# Fitting a nanobody to a Solirubrobacterales response regulator

The site on this response regulator posed a mixed chemical problem. It presented a strand with backbone groups available for hydrogen bonding, flanked by helices and loops where hydrophobic side chains lay among charged ones. A binder had to cover the greasy parts without stranding polar groups away from water.

Target sequence: MSRVLVVDDDPDIVDLLRLRLELAGHTVRTASNGELGWEAILDEVPDLAVLDVSMPRLDGLSLTRRLRGHAETAGLPILVLTAAVQTADAENAIAAGATAYAKKPFSPKALALRVQAMLEDPGA

Starting nanobody (VHH): QVQLVESGGGLVQPGGSLRLSCAASGFKFSFYNMYWVRQAPGKGPEWLSHMFGNGGYTKYTDSVKGRFTISRDNAKNTLYLQMNSLKPDDTAVYYCVAESMGIVPEKYWGQGTQVTVSS

In silico complex, binder last:
Amino acid sequence: MSRVLVVDDDPDIVDLLRLRLELAGHTVRTASNGELGWEAILDEVPDLAVLDVSMPRLDGLSLTRRLRGHAETAGLPILVLTAAVQTADAENAIAAGATAYAKKPFSPKALALRVQAMLEDPGA
Amino acid sequence: QVQLVESGGGLVQPGGSLRLSCAASGFKFSFYNMYWVRQAPGKGPEWLSHMFGNGGYTKYTDSVKGRFTISRDNAKNTLYLQMNSLKPDDTAVYYCVAESMGIVPEKYWGQGTQVTVSS
Repeated sequence: MSRVLVVDDDPDIVDLLRLRLELAGHTVRTASNGELGWEAILDEVPDLAVLDVSMPRLDGLSLTRRLRGHAETAGLPILVLTAAVQTADAENAIAAGATAYAKKPFSPKALALRVQAMLEDPGA
Repeated sequence: QVQLVESGGGLVQPGGSLRLSCAASGFKFSFYNMYWVRQAPGKGPEWLSHMFGNGGYTKYTDSVKGRFTISRDNAKNTLYLQMNSLKPDDTAVYYCVAESMGIVPEKYWGQGTQVTVSS
């Protein structure tokens, strides 16, 4: 059982991801913007975070950079959800320090499998 | 077509050092998380270390922590493993592995390079 935090201001995305990830056996917390996501992570560091890029207050790439600069979360697996408008979106996610990215729209099944793969630690 | 070619293996005495290289081609190197994996005779694969695409984070398994250092040069499309204080237990085939960062990950393996630590 792994603890996953989902940060996205779209309640339909949050509901979909919570349902799918809970069916996969994870414990899911959610936050509706980057600042609330940051506060949730400081309260309890999750095993993995799913961060939407486009959020009010603190966007997902800014949150990713903040997490990488914080000693307790520097190695946290981070999956970034991107609008995939341009090739630069993937480059920006990588530069911010994301572990993986998924373009919207995405398959909820594929995302849940990606999360599971990121949580499996065959050598890390 | 994706290629990962390991080099730098060989025979070394206990306490010695080796530097492995993995030359990558056929994909955008900075878009891939990179791993070193080894497999000793009669044992399952051991995932030694990984490095994120931007080169900012590294992780090591306990058996090599403090002795091995992973690094990457994205300008040269090359991954490295510096191995110091080698022990006979480090004898294995060493593989470079690349994993794409997209939602459906693709993993690619090199052919491996033999490292033998023996007196």

All structures and outcomes here were computed, and nobody measured any binding. Numbering runs sequentially along each chain and follows no antibody scheme.

1. The first mutant carried Phe31Tyr in CDR1, where the phenylalanine lay against target Glu91 and Ile94. According to the prediction, it bound about as well as the starting design, which remained the running best. The tyrosine kept those contacts and hydrogen-bonded to Glu91, perhaps gaining little because that bond merely replaced one to water.

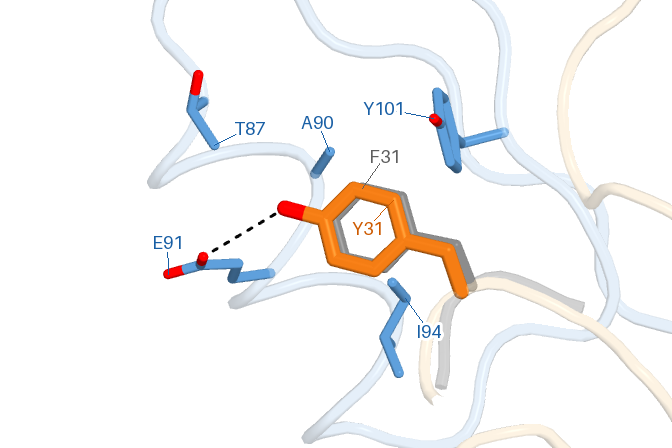
Phe31Tyr near target Glu91 and Ile94, with the old side chain gray, the new one orange and target residues blue. Throughout, dashed lines are the polar contacts of just the one model drawn; the description keeps to bonds found in a majority of the models.

2. Ile103Ala and Val104Arg came together in CDR3. Ile103 had made a backbone hydrogen bond with target Tyr101 and nestled against target Ala102, Ala110 and Leu111, while Val104 had no consistent partner. The predicted effect on binding was a reduction, and both swaps were dropped. The complex could not be modelled reliably. Lost hydrophobic contact was a plausible cause, though the arginine may have contributed.

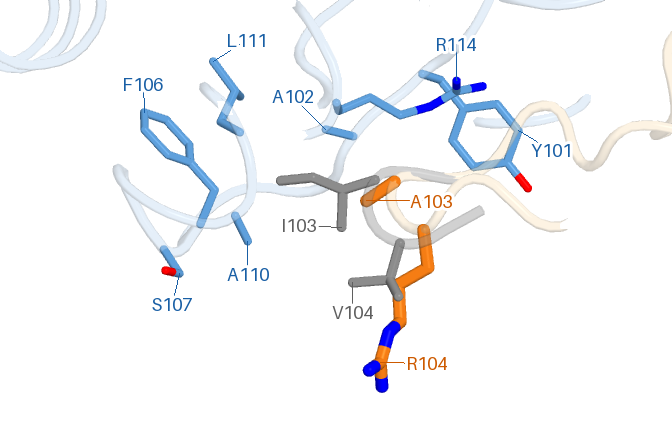
Ile103Ala and Val104Arg, with target Tyr101, Ala102, Ala110 and Leu111.

3. Ile103Tyr alone put a large aromatic ring at that same hydrophobic patch. The complex was expected to form less readily than with the running best, so isoleucine stayed. Again no trustworthy arrangement emerged, leaving it a guess that tyrosine was too bulky or polar for the space.

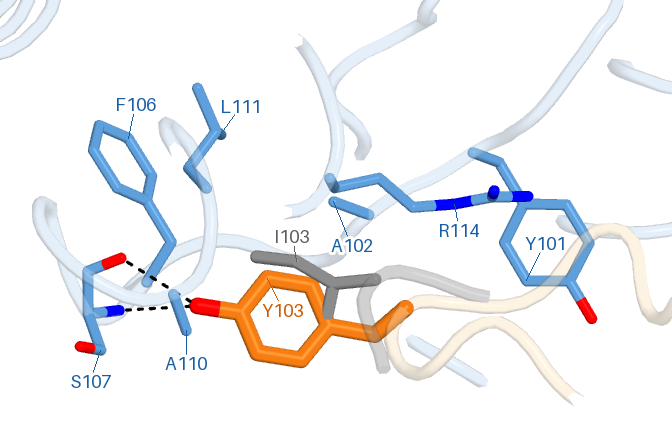
Ile103Tyr, with target Ala102, Ala110, Leu111 and Arg114.

4. Phe31His replaced the ring beside target Glu91 and Ile94, and Lys107Arg changed a CDR3 residue with no regular contact. This mutant was predicted to bind better and became the running best. His31 hydrogen-bonded to Glu91 while still touching Ile94, and Arg107 grazed target Pro122. Either swap could have been responsible, especially as tyrosine had made a similar bond without benefit.

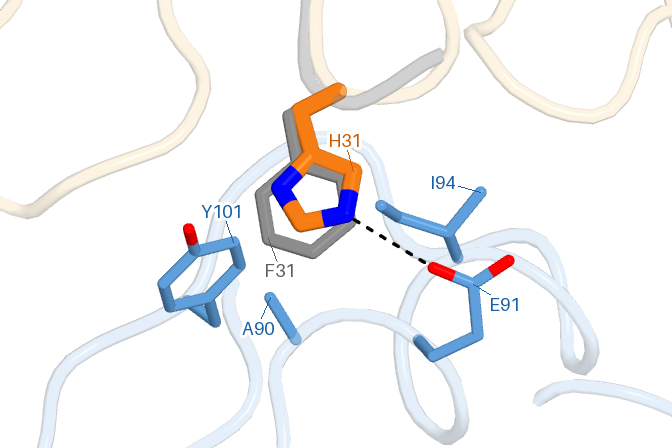
Phe31His beside target Glu91 and Ile94.

5. Met101Leu, Gly102Glu, Ile103Leu and Arg107Lys reworked CDR3. Binder Met101 and Ile103 had gripped the backbone of target Tyr101 and nearby hydrophobic residues, Gly102 had a backbone bond to target Arg114, and Arg107 skimmed target Pro122. The computed effect was neutral, and none was kept. The backbone bonds survived and binder Glu99 gained a salt bridge to Arg114, while binder His31 lost its bond to target Glu91. Leucine seemed a passable substitute at both positions in this setting.

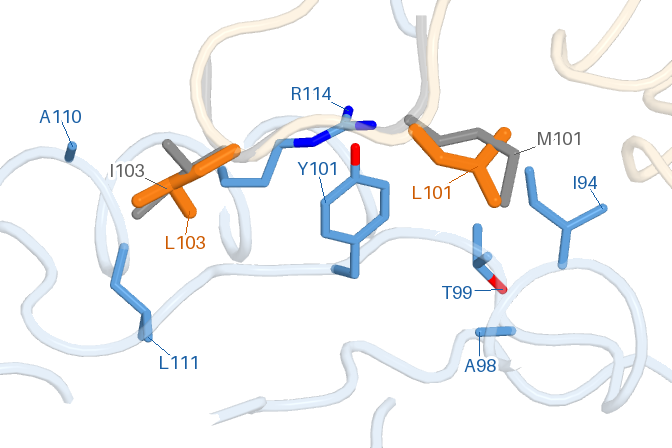
Ile103Leu and Met101Leu among target Ile94, Tyr101, Leu111 and Arg114.

6. Gly53Ala added a methyl group in CDR2, where the glycine just brushed target Ile94. The complex was predicted to form more readily, and the swap was carried forward. Ala53 still made only glancing contact, but binder Met101 now reached target Ala98. Since alanine restricts the backbone more than glycine, it may have steadied the loop.

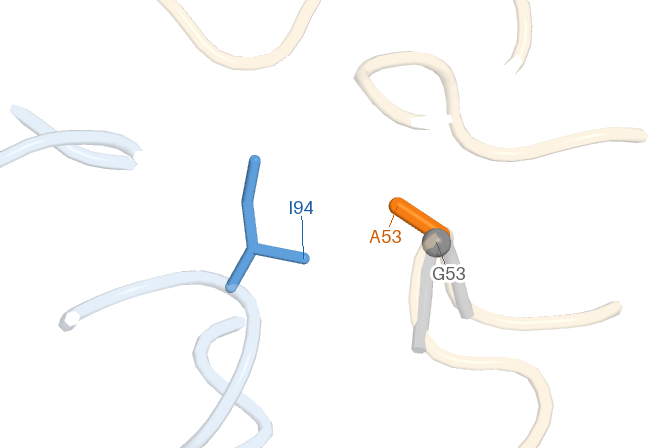
Gly53Ala next to target Ile94.

7. Tyr35Arg changed a CDR1 residue that had leaned on target Asp121 and hydrogen-bonded to it. By the prediction, this mutant bound better, making it the running best. Arg35 formed a salt bridge with Asp121, touched target Pro122 and bonded to the backbone of target Ala124. A positive charge probably suited this acidic tail, particularly with binder Glu99 also nearby.

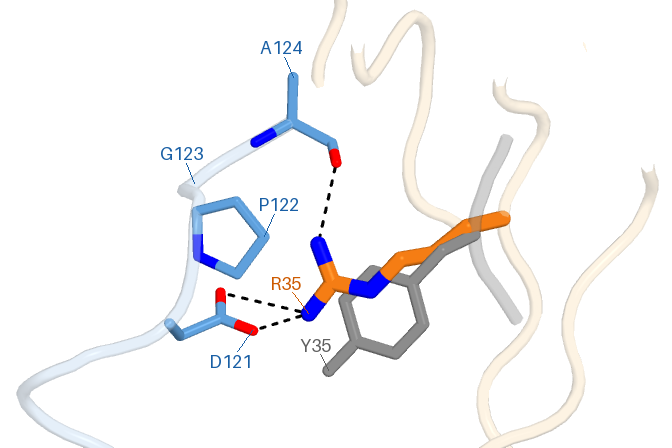
Tyr35Arg beside the target's tail, from Asp121 to Ala124.

8. Asn33His altered the CDR1 residue that hydrogen-bonded to the backbone of target Thr99. Judged against the running best, the modelled effect was neutral, so asparagine stayed. Histidine preserved the bond and added contact with Thr99, but binder Arg35 lost its hold on target Pro122 and Ala124. Gains and losses may have cancelled.

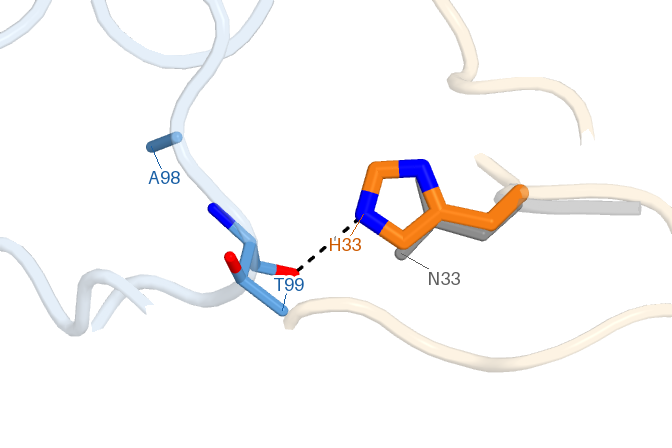
Asn33His near target Ala98 and Thr99.

9. This mutant combined Arg35Tyr, His50Asn, Tyr57Phe and Ile103Ser. Arg35 and CDR2's His50 had held the target's tail, Tyr57 in CDR2 had covered target Ala74 and Gly75, and Ile103 had filled the patch around target Leu111. The complex was expected to form far less readily, and the set was discarded. Phe57 kept its contacts, but Tyr35 and Asn50 disengaged and Ser103 retained only its backbone bond. Loosening both the tail and the hydrophobic patch likely explained the drop.

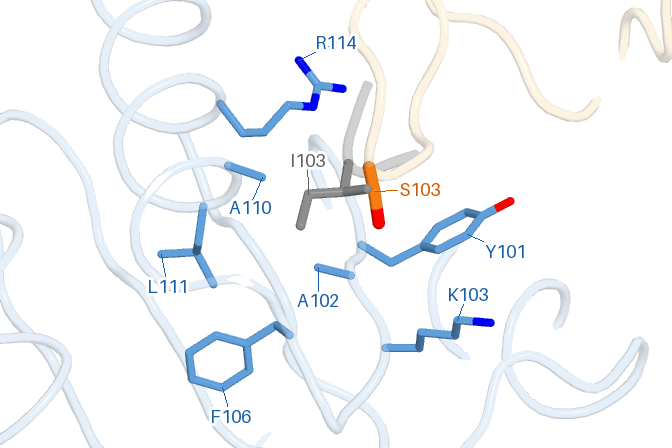
Ile103Ser facing target Tyr101, Ala102, Ala110 and Leu111.

10. Pro105Glu placed an acid in CDR3, where proline had rested against target Arg114 and Ala117. Predicted binding was about the same as for the running best, which was retained. Glu105 made a salt bridge with Arg114 but gave up Ala117. The new attraction may only have repaid the loss of that contact and of proline's rigidity.

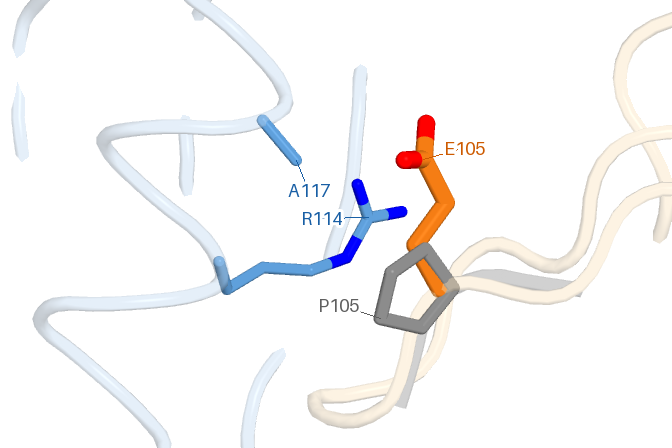
Pro105Glu alongside target Arg114 and Ala117.

11. Arg35Tyr, Met101Leu, Gly102Glu and Arg107Lys were tried together. In the running best, both arginines formed salt bridges with target Asp121, while Met101 and Gly102 bonded through their backbones to target Tyr101 and Arg114, respectively. The predicted effect was a reduction in binding, so nothing changed hands. The backbone bonds persisted, but both bridges to Asp121 vanished. The three CDR3 swaps had been tolerated in mutant 5, which pointed toward lost charge pairing at the tail.

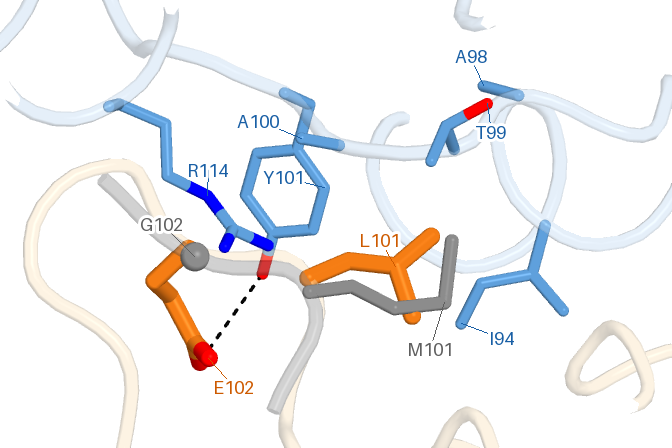
Met101Leu and Gly102Glu near target Ile94, Tyr101 and Arg114.

12. Asn33Val removed the polar group bonded to target Thr99's backbone, and Phe52Trp enlarged the CDR2 ring lying against target Arg68. The modelled complex formed far less readily, and the pair was rejected. Trp52 still met Arg68, but Val33 found no partner, and binder Arg35 and His50 lost contacts with the target's tail. The missing hydrogen bond, crowding by tryptophan or both could have been to blame.

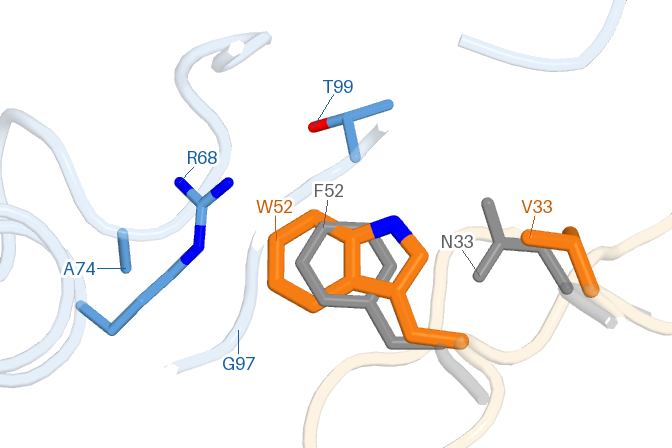
Phe52Trp and Asn33Val, with target Arg68, Gly97 and Thr99.

13. Next came Asn33His, Arg35Tyr, Glu99Ala and Pro105Glu. Asn33 had bonded to target Thr99, Arg35 had paired with target Asp121, CDR3's Glu99 had sat near that same acid, and Pro105 had touched target Arg114 and Ala117. According to the prediction, this mutant bound better, and it became the running best. His33 held Thr99, Tyr35 hydrogen-bonded to Asp121, Glu105 bridged to Arg114, and Ala99 made no lasting contact. Removing the repulsion between Glu99 and Asp121 may have made Arg35 dispensable, although Glu99Ala was never tested alone.

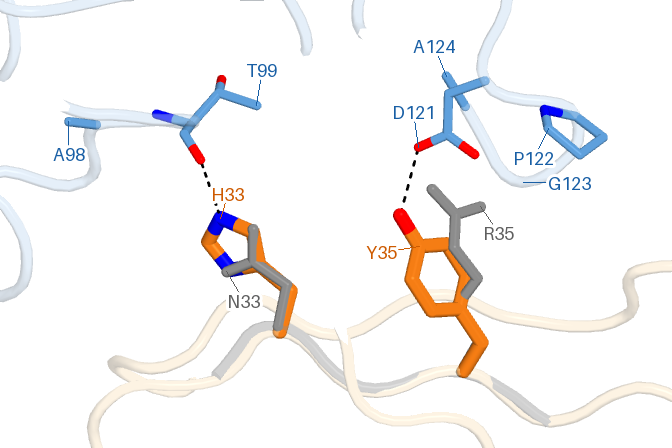
Arg35Tyr and Asn33His, with target Thr99, Asp121 and Gly123.

14. Glu105Arg reversed the charge on the residue paired with target Arg114. The computed effect on binding was a large reduction, so glutamate stayed. Arg105 still touched Arg114, but the salt bridge was gone. Because uncharged proline had earlier matched glutamate, repulsion between the arginines seemed a likelier cause than the missing bridge alone.

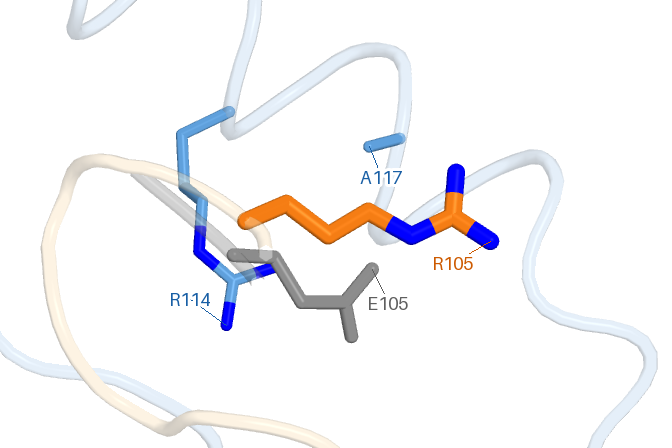
Glu105Arg next to target Arg114 and Ala117.

15. Phe52Val shrank the side chain covering target Arg68 and Gly97, while Gly102Asp replaced the glycine whose backbone bonded to target Arg114. The complex was predicted to form far less readily, and neither swap was kept. Val52 fell out of contact. Asp102 met target Tyr101 and formed a salt bridge with target Lys103, but lost the Arg114 bond. The new ion pair apparently could not offset those losses.

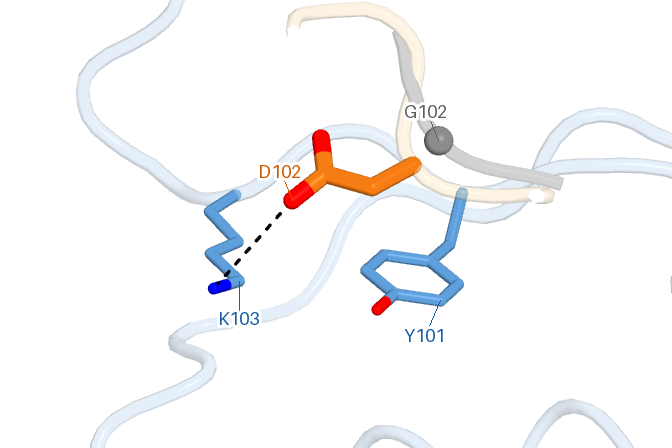
Gly102Asp near target Tyr101 and Lys103.

16. His31Phe, His33Asn and Glu105Pro restored starting residues, accompanied by Ile103Leu. The outgoing residues had contacted, in that order, target Ile94, Thr99, Arg114 and the patch around Leu111. This mutant was predicted to bind far worse than the running best and was set aside. Pro105 lacked the salt bridge, Leu103 missed target Ala102, and binder Trp47 and Phe52 each lost some contact. Small losses may have compounded, but the contacts did not fully explain so large a fall.

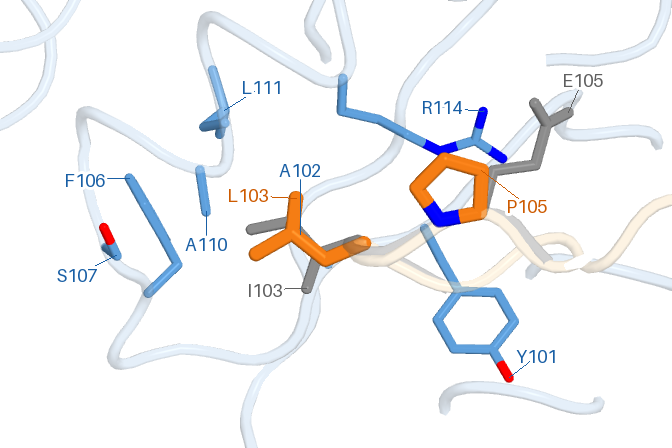
Ile103Leu and Glu105Pro, with target Ala102, Leu111 and Arg114.

17. Tyr35Ala removed the ring that hydrogen-bonded to target Asp121 and lay against target Gly123. The expected effect was a reduction in binding, and tyrosine was retained. Ala35 no longer engaged the target, and binder Lys59 let go of target Ala124. Holding the tail seemed to require a longer, polar side chain here.

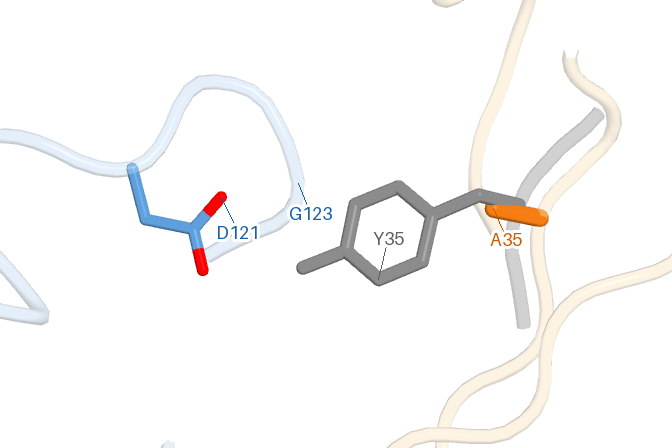
Tyr35Ala beside target Asp121 and Gly123.

The best design overall was mutant 13, with a confidently modelled interface and far better predicted binding than the start. It carried Phe31His, Asn33His, Gly53Ala, Glu99Ala, Pro105Glu and Lys107Arg.

Final sequence: QVQLVESGGGLVQPGGSLRLSCAASGFKFSHYHMYWVRQAPGKGPEWLSHMFANGGYTKYTDSVKGRFTISRDNAKNTLYLQMNSLKPDDTAVYYCVAASMGIVEERYWGQGTQVTVSS

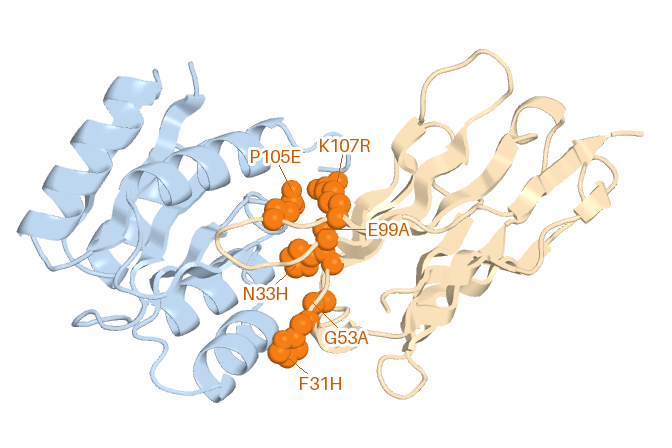
The whole final complex, with the target pale blue, the binder pale orange and side chains that differ from the start as orange spheres.

The predictions favored a binder whose CDR3 paired its backbone with target Tyr101 and offered medium-sized hydrophobic side chains at binder positions 101 and 103, with glycine retained between them. Around that core, they favored a hydrogen-bonding residue at 33 for target Thr99, phenylalanine at 52 against target Arg68, and alanine over glycine at 53. Binder His31 covered target Ile94, and binder Lys28, which was never varied, paired with target Glu91.

At the charged edge, the preferred design set Glu105 opposite target Arg114, and Arg107 and a long polar residue at 35 opposite target Asp121. Arginine was favored at 35 while binder Glu99 was present, and tyrosine served in the combination that removed that acid.

The predictions argued against a positive charge at binder position 105, tyrosine at 103 and alanine at 35. Less certainly, since those swaps came in groups, they also disfavored small residues at 103, valine at 33, resizing the side chain at 52, aspartate at 102, and leaving an uncompensated acid near target Asp121.